# Designing a minibinder for bacterial ferric uptake regulation protein

The target is the bacterial ferric uptake regulation protein.

Target sequence: MNKLDKNEFRLTNQRKVILEELKKVKSHPTATEIYDMVRKKMPRISLGTVYRNLELLSNNSIIQKLDFGEAQKRFDGNPTTHYHINCKGCGRVDDVDMPLNQELDELAENATSYKVSSHHVEFSGFCVSCQN

Starting binder sequence: GYREIMEDAFEVLLIFFAIVGEDVEKKKKELKKFYEKFVGENLENYRKLRALLMKELREVKASKKLSEKERKKFVIAIQNYLDDVENLIMAAQ

A model of the two together, with the target as the first chain:
Amino acid sequence: MNKLDKNEFRLTNQRKVILEELKKVKSHPTATEIYDMVRKKMPRISLGTVYRNLELLSNNSIIQKLDFGEAQKRFDGNPTTHYHINCKGCGRVDDVDMPLNQELDELAENATSYKVSSHHVEFSGFCVSCQN
Amino acid sequence: GYREIMEDAFEVLLIFFAIVGEDVEKKKKELKKFYEKFVGENLENYRKLRALLMKELREVKASKKLSEKERKKFVIAIQNYLDDVENLIMAAQ
Repeated sequence: MNKLDKNEFRLTNQRKVILEELKKVKSHPTATEIYDMVRKKMPRISLGTVYRNLELLSNNSIIQKLDFGEAQKRFDGNPTTHYHINCKGCGRVDDVDMPLNQELDELAENATSYKVSSHHVEFSGFCVSCQN
Repeated sequence: GYREIMEDAFEVLLIFFAIVGEDVEKKKKELKKFYEKFVGENLENYRKLRALLMKELREVKASKKLSEKERKKFVIAIQNYLDDVENLIMAAQ
């Protein structure tokens, strides 16, 4: 196997491990948190490589990239559409176990002249630990 | 280790130079001089190798003489060697 082929195998394995580690958690980690998780198994990986793979995976809808207005984006290993909530006290992000509200698309169509194709909802509040 | 990273990286770079029509013997002499000057294991030399690999990565990305399949292979390889160099830099700081 030549040097170019060996490097392709290395990258493919890096991407596999990143995806596996991300799918194990519900914490919606940042890229630096994912890097810390992955480097325990792959000490040679860089943060830049983690970022590039996360961008590739999200651009191909294999994972989701979540934007709550923070400096770093968060990532969800579950690519299916669902709602999220962030804690304004501690910054944790959790899934919201509720059905998608298809009426929002219809309401937006009735309120505009647009043909609506999707909506995105992010809730904010205080987790149990932060309610005091 | 560091020497192996340099040697593997230079092998990949010489393949790239050959494909894009550079003067391979001239490039080989330049890389040999770089190796002799910067083979010592220290932070400053690691940073020199990083700078070289970043420069060559930009050239690979911009080249009009590579197929997309070839470009991806070189980008992957150089990026892996950059990862290795970054780990050396982190350990030496």

All structures and binding outcomes here are computed predictions, not measurements.

## 1. D8->E/E86->D

With D8->E/E86->D, the binder is more likely to bind, by the model. The starting design has no reliable placement on the target. Now binder E8, in helix 1, forms a salt bridge with target K3, while binder D86, in helix 4, hydrogen-bonds to target T49 and pairs with target R52. Either substitution could be responsible. This variant becomes the template, the running best on which further substitutions are made.

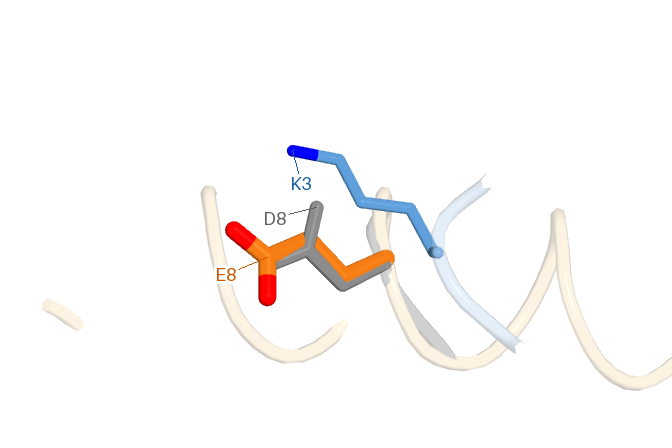
D8->E near target K3, with the old side chain gray, the new one orange and target residues blue. In every panel, a dashed line is a polar contact in that particular model; the text goes by what most predictions agree on, which may be fewer bonds.

## 2. F74->P/D86->H

F74->P/D86->H is predicted to be very damaging, and the template stays. No dependable binding mode remains. In the template, binder F74 rests against target L4, and binder D86 engages target T49 and R52. Proline may distort helix 4, and histidine removes a negative charge beside an arginine.

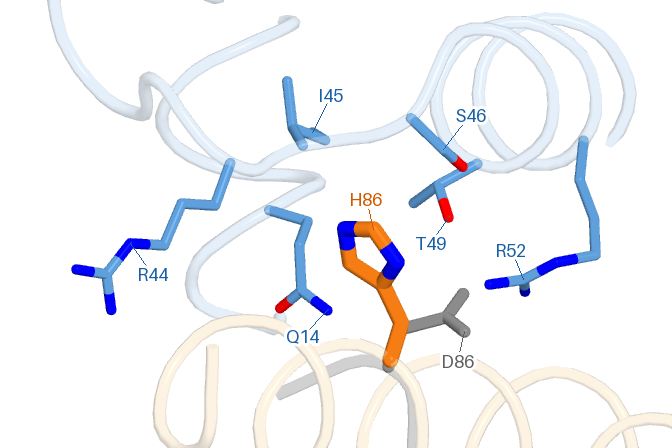
D86->H beside target Q14, T49 and R52.

## 3. D86->W

D86->W alone makes the design far less likely to bind, by the model. Tryptophan is bulky and neutral, a poor stand-in for a small carboxylate facing target T49 and R52. Size, lost charge or both could explain why the binder no longer docks convincingly.

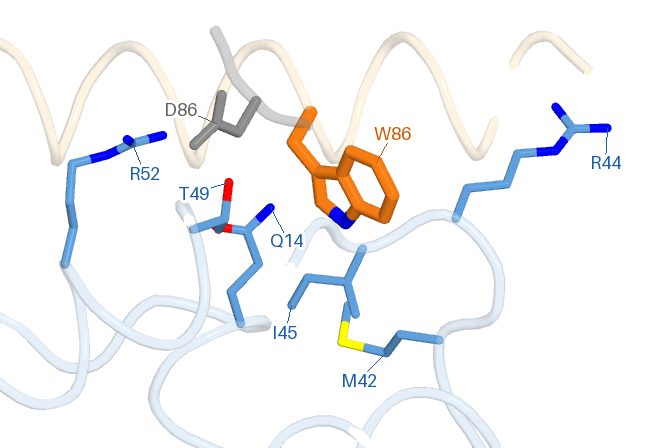
D86->W among target R44, I45, T49 and R52.

## 4. D83->Y/M90->V

The D83->Y/M90->V variant is far inferior by the score. In the template, binder D83 hydrogen-bonds to target T12 and N53 and forms salt bridges with target R15 and R52. Binder M90 lies against target Q14, M42, R44 and I45. Tyrosine probably cannot serve that polar network, and valine has less reach, but the new complex is too uncertain to inspect.

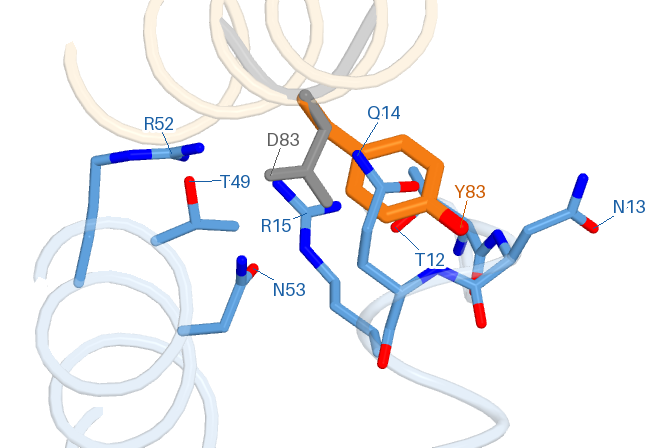
D83->Y surrounded by target T12, R15, R52 and N53.

## 5. V75->N/I76->H

V75->N/I76->H is predicted to be severely harmful, leaving no credible docked structure. Binder V75 only grazes target L56 in the template, whereas binder I76 sits against target E8 and F9. The more polar replacements may weaken that packing or the helix itself.

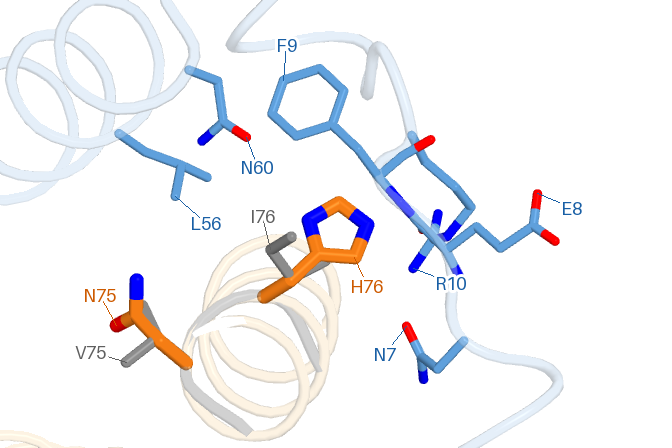
V75->N and I76->H near target E8, F9 and L56.

## 6. I15->V/D86->E

I15->V/D86->E is predicted to be tolerated, roughly tying with the template, which is kept. Valine loses the packing of binder I15 on target N2 and L4. Binder E86 keeps the hydrogen bond to target T49 but not the salt bridge to target R52, and binder E8 and E11 lose their polar links to target K3. A like-charge approach between binder R50 and target R52 also disappears. That relief may offset the losses, though the contacts do not fully explain the tie.

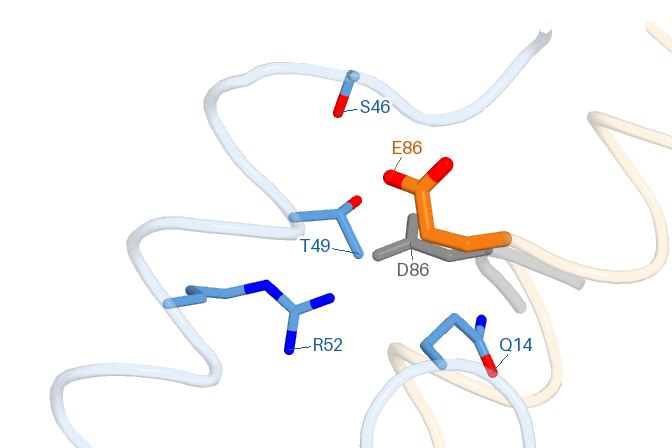
D86->E next to target T49 and R52.

## 7. F74->W/Y81->N

By the model, F74->W/Y81->N leaves the binder much less likely to bind, with its position unresolved. In the template, binder F74 touches target L4, and binder Y81 packs against and hydrogen-bonds to target N7. Tryptophan may crowd the first site, and asparagine may fall short of the second.

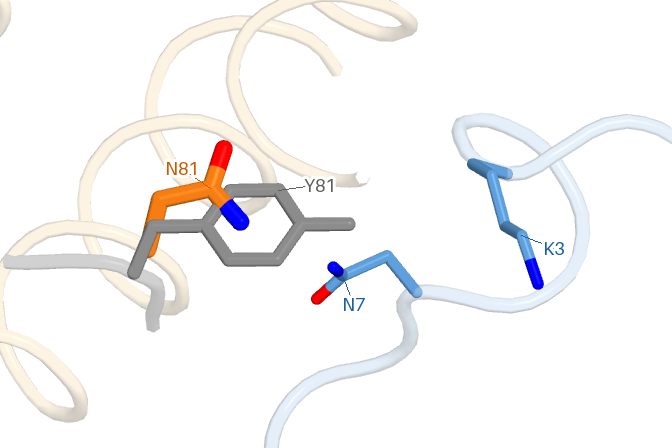
Y81->N with target K3 and N7.

## 8. F74->L/N87->R

F74->L/N87->R is predicted to be highly damaging, and yields no trustworthy complex. Leucine replaces the aromatic ring against target L4, while arginine replaces an amide that hydrogen-bonds to target Q14. Extra positive charge plausibly suits this arginine-rich surface poorly, but neither substitution is tested alone.

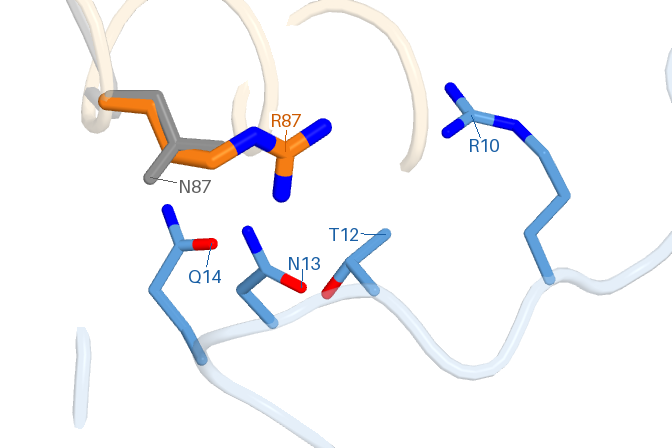
N87->R near target R10, T12 and Q14.

## 9. M90->E

On its own, M90->E is far inferior by the score, and the binder finds no clear seat. Methionine offers a flexible, nonpolar chain to target Q14, M42, R44 and I45. Glutamate fails despite the nearby arginine, which suggests that this patch rewards hydrophobic packing more than charge pairing.

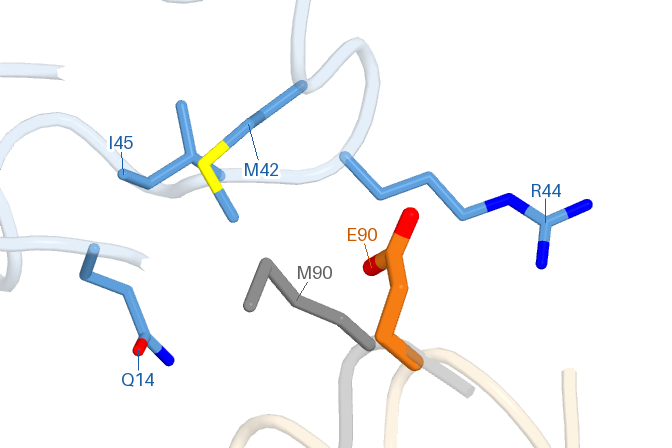
M90->E facing target Q14, M42, R44 and I45.

## 10. E8->M/M90->I

Together, E8->M/M90->I are predicted to be very harmful, and the binding mode becomes uncertain. Methionine at binder position 8 cannot form a salt bridge with target K3. Isoleucine keeps position 90 hydrophobic, but its branched shape may fit poorly against target M42 and I45.

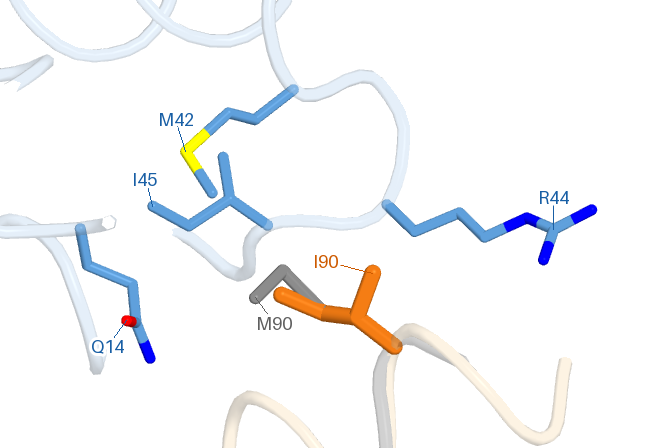
M90->I beside target Q14, M42, R44 and I45.

## 11. E8->D/Q79->N

E8->D/Q79->N is predicted to be advantageous, and this variant becomes the template. Binder position 8 returns to its starting aspartate and still pairs with target K3. Binder N79, like the longer glutamine, hydrogen-bonds with target R15 and R52 and lies against target R52 and L56. Binder I76 loses its contact with target E8. These nearly unchanged contacts do not explain the gain.

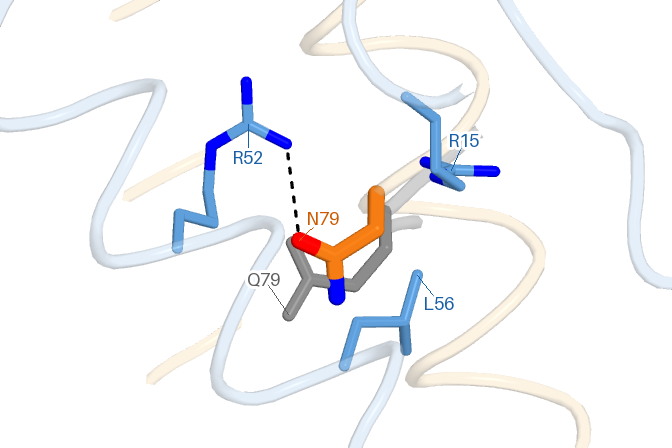
Q79->N among target R15, R52 and L56.

## 12. D83->N/M90->E

Against the new template, D83->N/M90->E is far inferior by the score and cannot be placed reliably. Asparagine keeps the size of binder D83 but lacks the charge that pairs with target R15 and R52. Since M90->E alone is very damaging in variant 9, this result says little about asparagine itself.

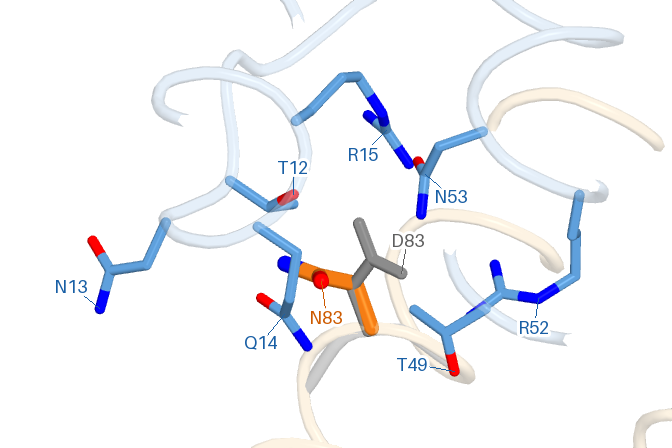
D83->N near target T12, R15, R52 and N53.

## 13. D8->P/M90->Q

The D8->P/M90->Q variant is much less likely to bind, by the model, and has no well-defined interface. Proline removes the charge facing target K3 and may disrupt helix 1. Glutamine is about as long as methionine, but may be too polar for the patch around target I45.

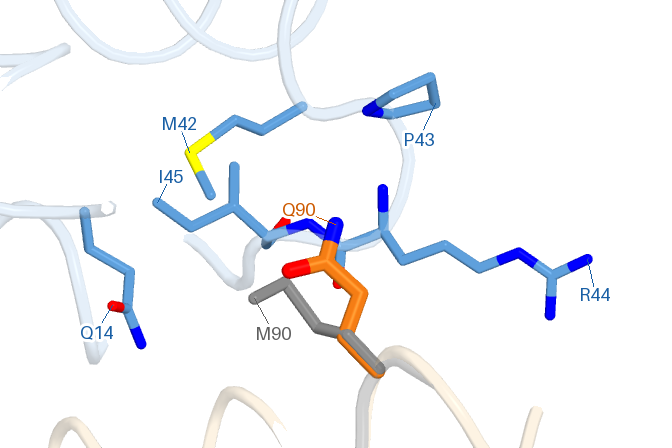
M90->Q alongside target Q14, M42, R44 and I45.

## 14. N80->D

N80->D is predicted to be severely damaging, with no convincing docking left. Binder N80 hydrogen-bonds to target N7, R15 and the backbone of target E8, and leans on target R10. Aspartate has nearly the same shape but cannot donate side-chain hydrogen bonds. That loss, or the added charge near target E8, may outweigh any attraction to the arginines.

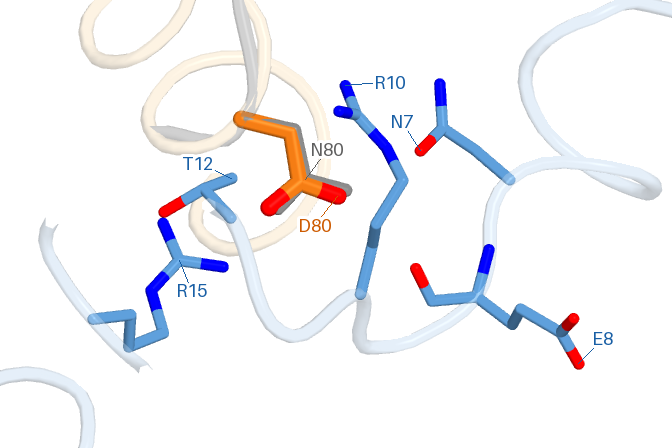
N80->D amid target N7, E8, R10 and R15.

## 15. L82->M/D84->S

By the score, L82->M/D84->S is greatly inferior, and its placement is unreliable. In the template, binder L82 rests on target R52, and binder D84 forms a salt bridge with target R10. Losing that ion pair is a plausible cause, although the methionine may contribute.

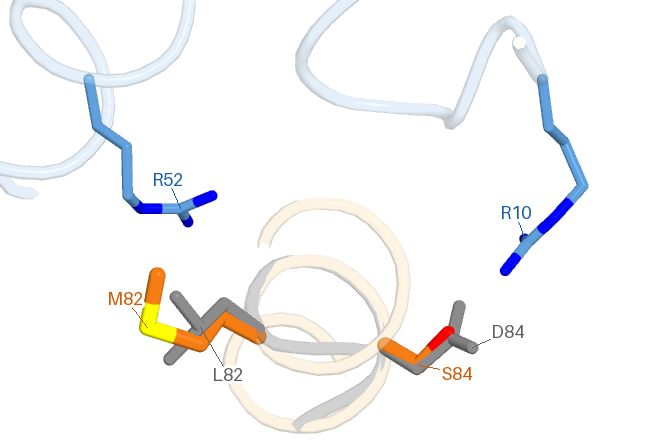
L82->M and D84->S with target R10 and R52.

## 16. D86->A

D86->A is predicted to be strongly harmful, giving no credible complex. Alanine's side chain can neither hydrogen-bond to target T49 nor pair with target R52. Because it is small and favors helices, the result points to the missing carboxylate, a group that the glutamate of variant 6 retains.

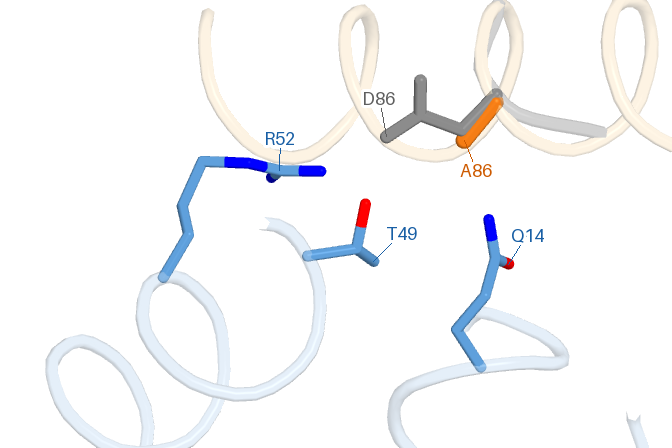
D86->A near target Q14, T49 and R52.

## 17. L57->Y/M90->L

With L57->Y/M90->L, the binder is less likely to bind, by the model, so the template stands. Binder Y57, in helix 3, packs against target R52, which leucine only brushed. Binder L90, however, keeps only target R44 from methionine's contacts, losing target Q14 and I45. That loss may outweigh the new packing.

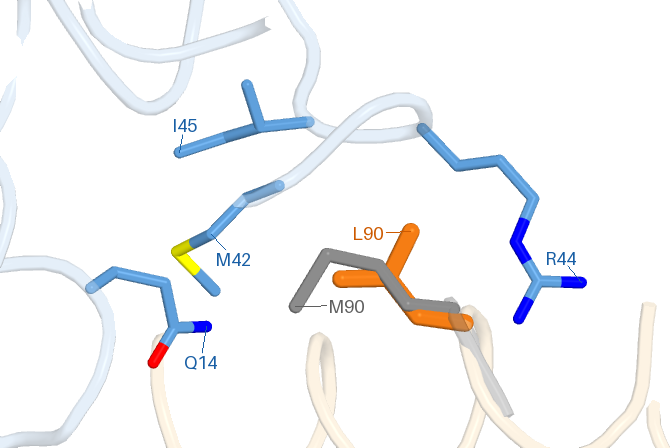
M90->L facing target Q14, M42, R44 and I45.

## 18. R50->H

R50->H is predicted to be helpful and is carried into the template. Binder R50, in helix 3, holds a positive charge close to target R52, whereas the mostly neutral histidine makes no consistent target contact. The benefit probably comes from removing repulsion. Binder N80 also gains a backbone hydrogen bond with target R10, and binder D86 now packs against target T49.

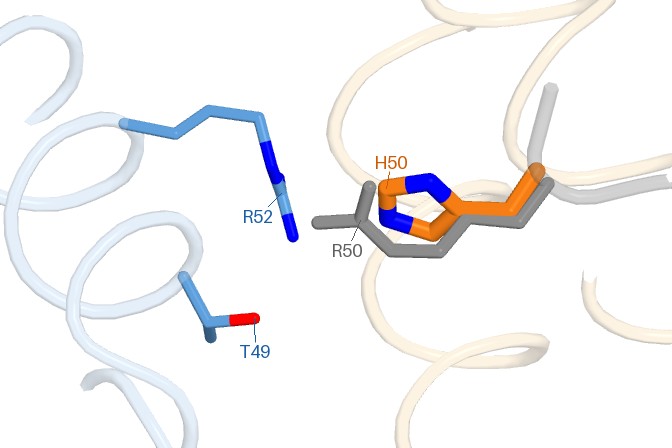
R50->H near target T49 and R52.

## 19. D83->Q

D83->Q is far inferior by the score, and the binder loses its defined position. Glutamine can still hydrogen-bond, but it is longer and neutral. The site between target T12, R15, R52 and N53 therefore seems to need aspartate's charge, its short reach or both.

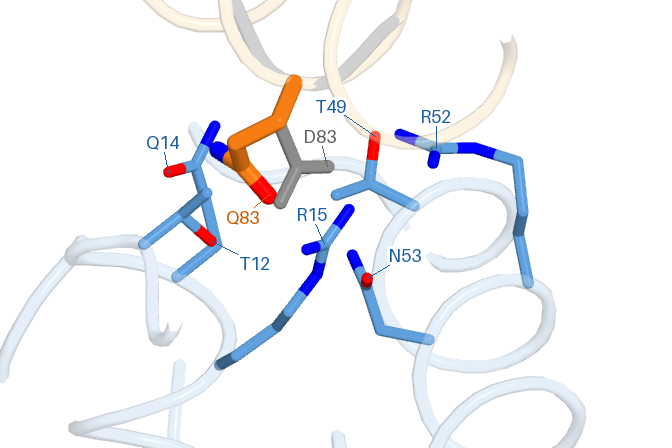
D83->Q among target T12, R15, R52 and N53.

## The final design and what the target wants

The best design is variant 18, which differs from the start by R50->H/Q79->N/E86->D. It is far more likely to bind than the starting design, by the model, though confidence in its interface is only moderate.

Final binder sequence: GYREIMEDAFEVLLIFFAIVGEDVEKKKKELKKFYEKFVGENLENYRKLHALLMKELREVKASKKLSEKERKKFVIAINNYLDDVDNLIMAAQ

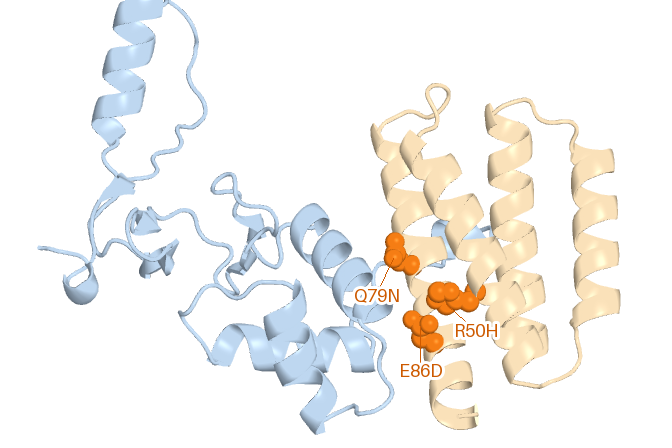
The final complex, with the target pale blue, the binder pale orange and side chains that differ from the start as orange spheres.

The predictions favor a binder whose helix 4 presents well-placed acids to the target's arginines. Binder position 83 prefers aspartate, between target R15 and R52. Binder position 86 wants a carboxylate near target T49 and R52, with aspartate in the best design and glutamate tolerated in one paired variant. Binder D84 pairs with target R10, though its contribution is not isolated.

Acids are not favored everywhere. Binder position 80 prefers asparagine's amide, and position 90 prefers methionine against target Q14, M42, R44 and I45. Binder N79, Y81 and N87 add hydrogen bonds. Toward the target's N-terminus, binder I15, F74 and I76 supply hydrophobic packing, and either acid at binder position 8 can pair with target K3. The evidence for these supporting positions comes only from modeled contacts and paired substitutions.

The predictions argue against a positive charge at binder position 50, neutral replacements at 83 or 86, and acids at 80 or 90. Proline in the contacting helices also looks unfavorable, although it is never tested alone.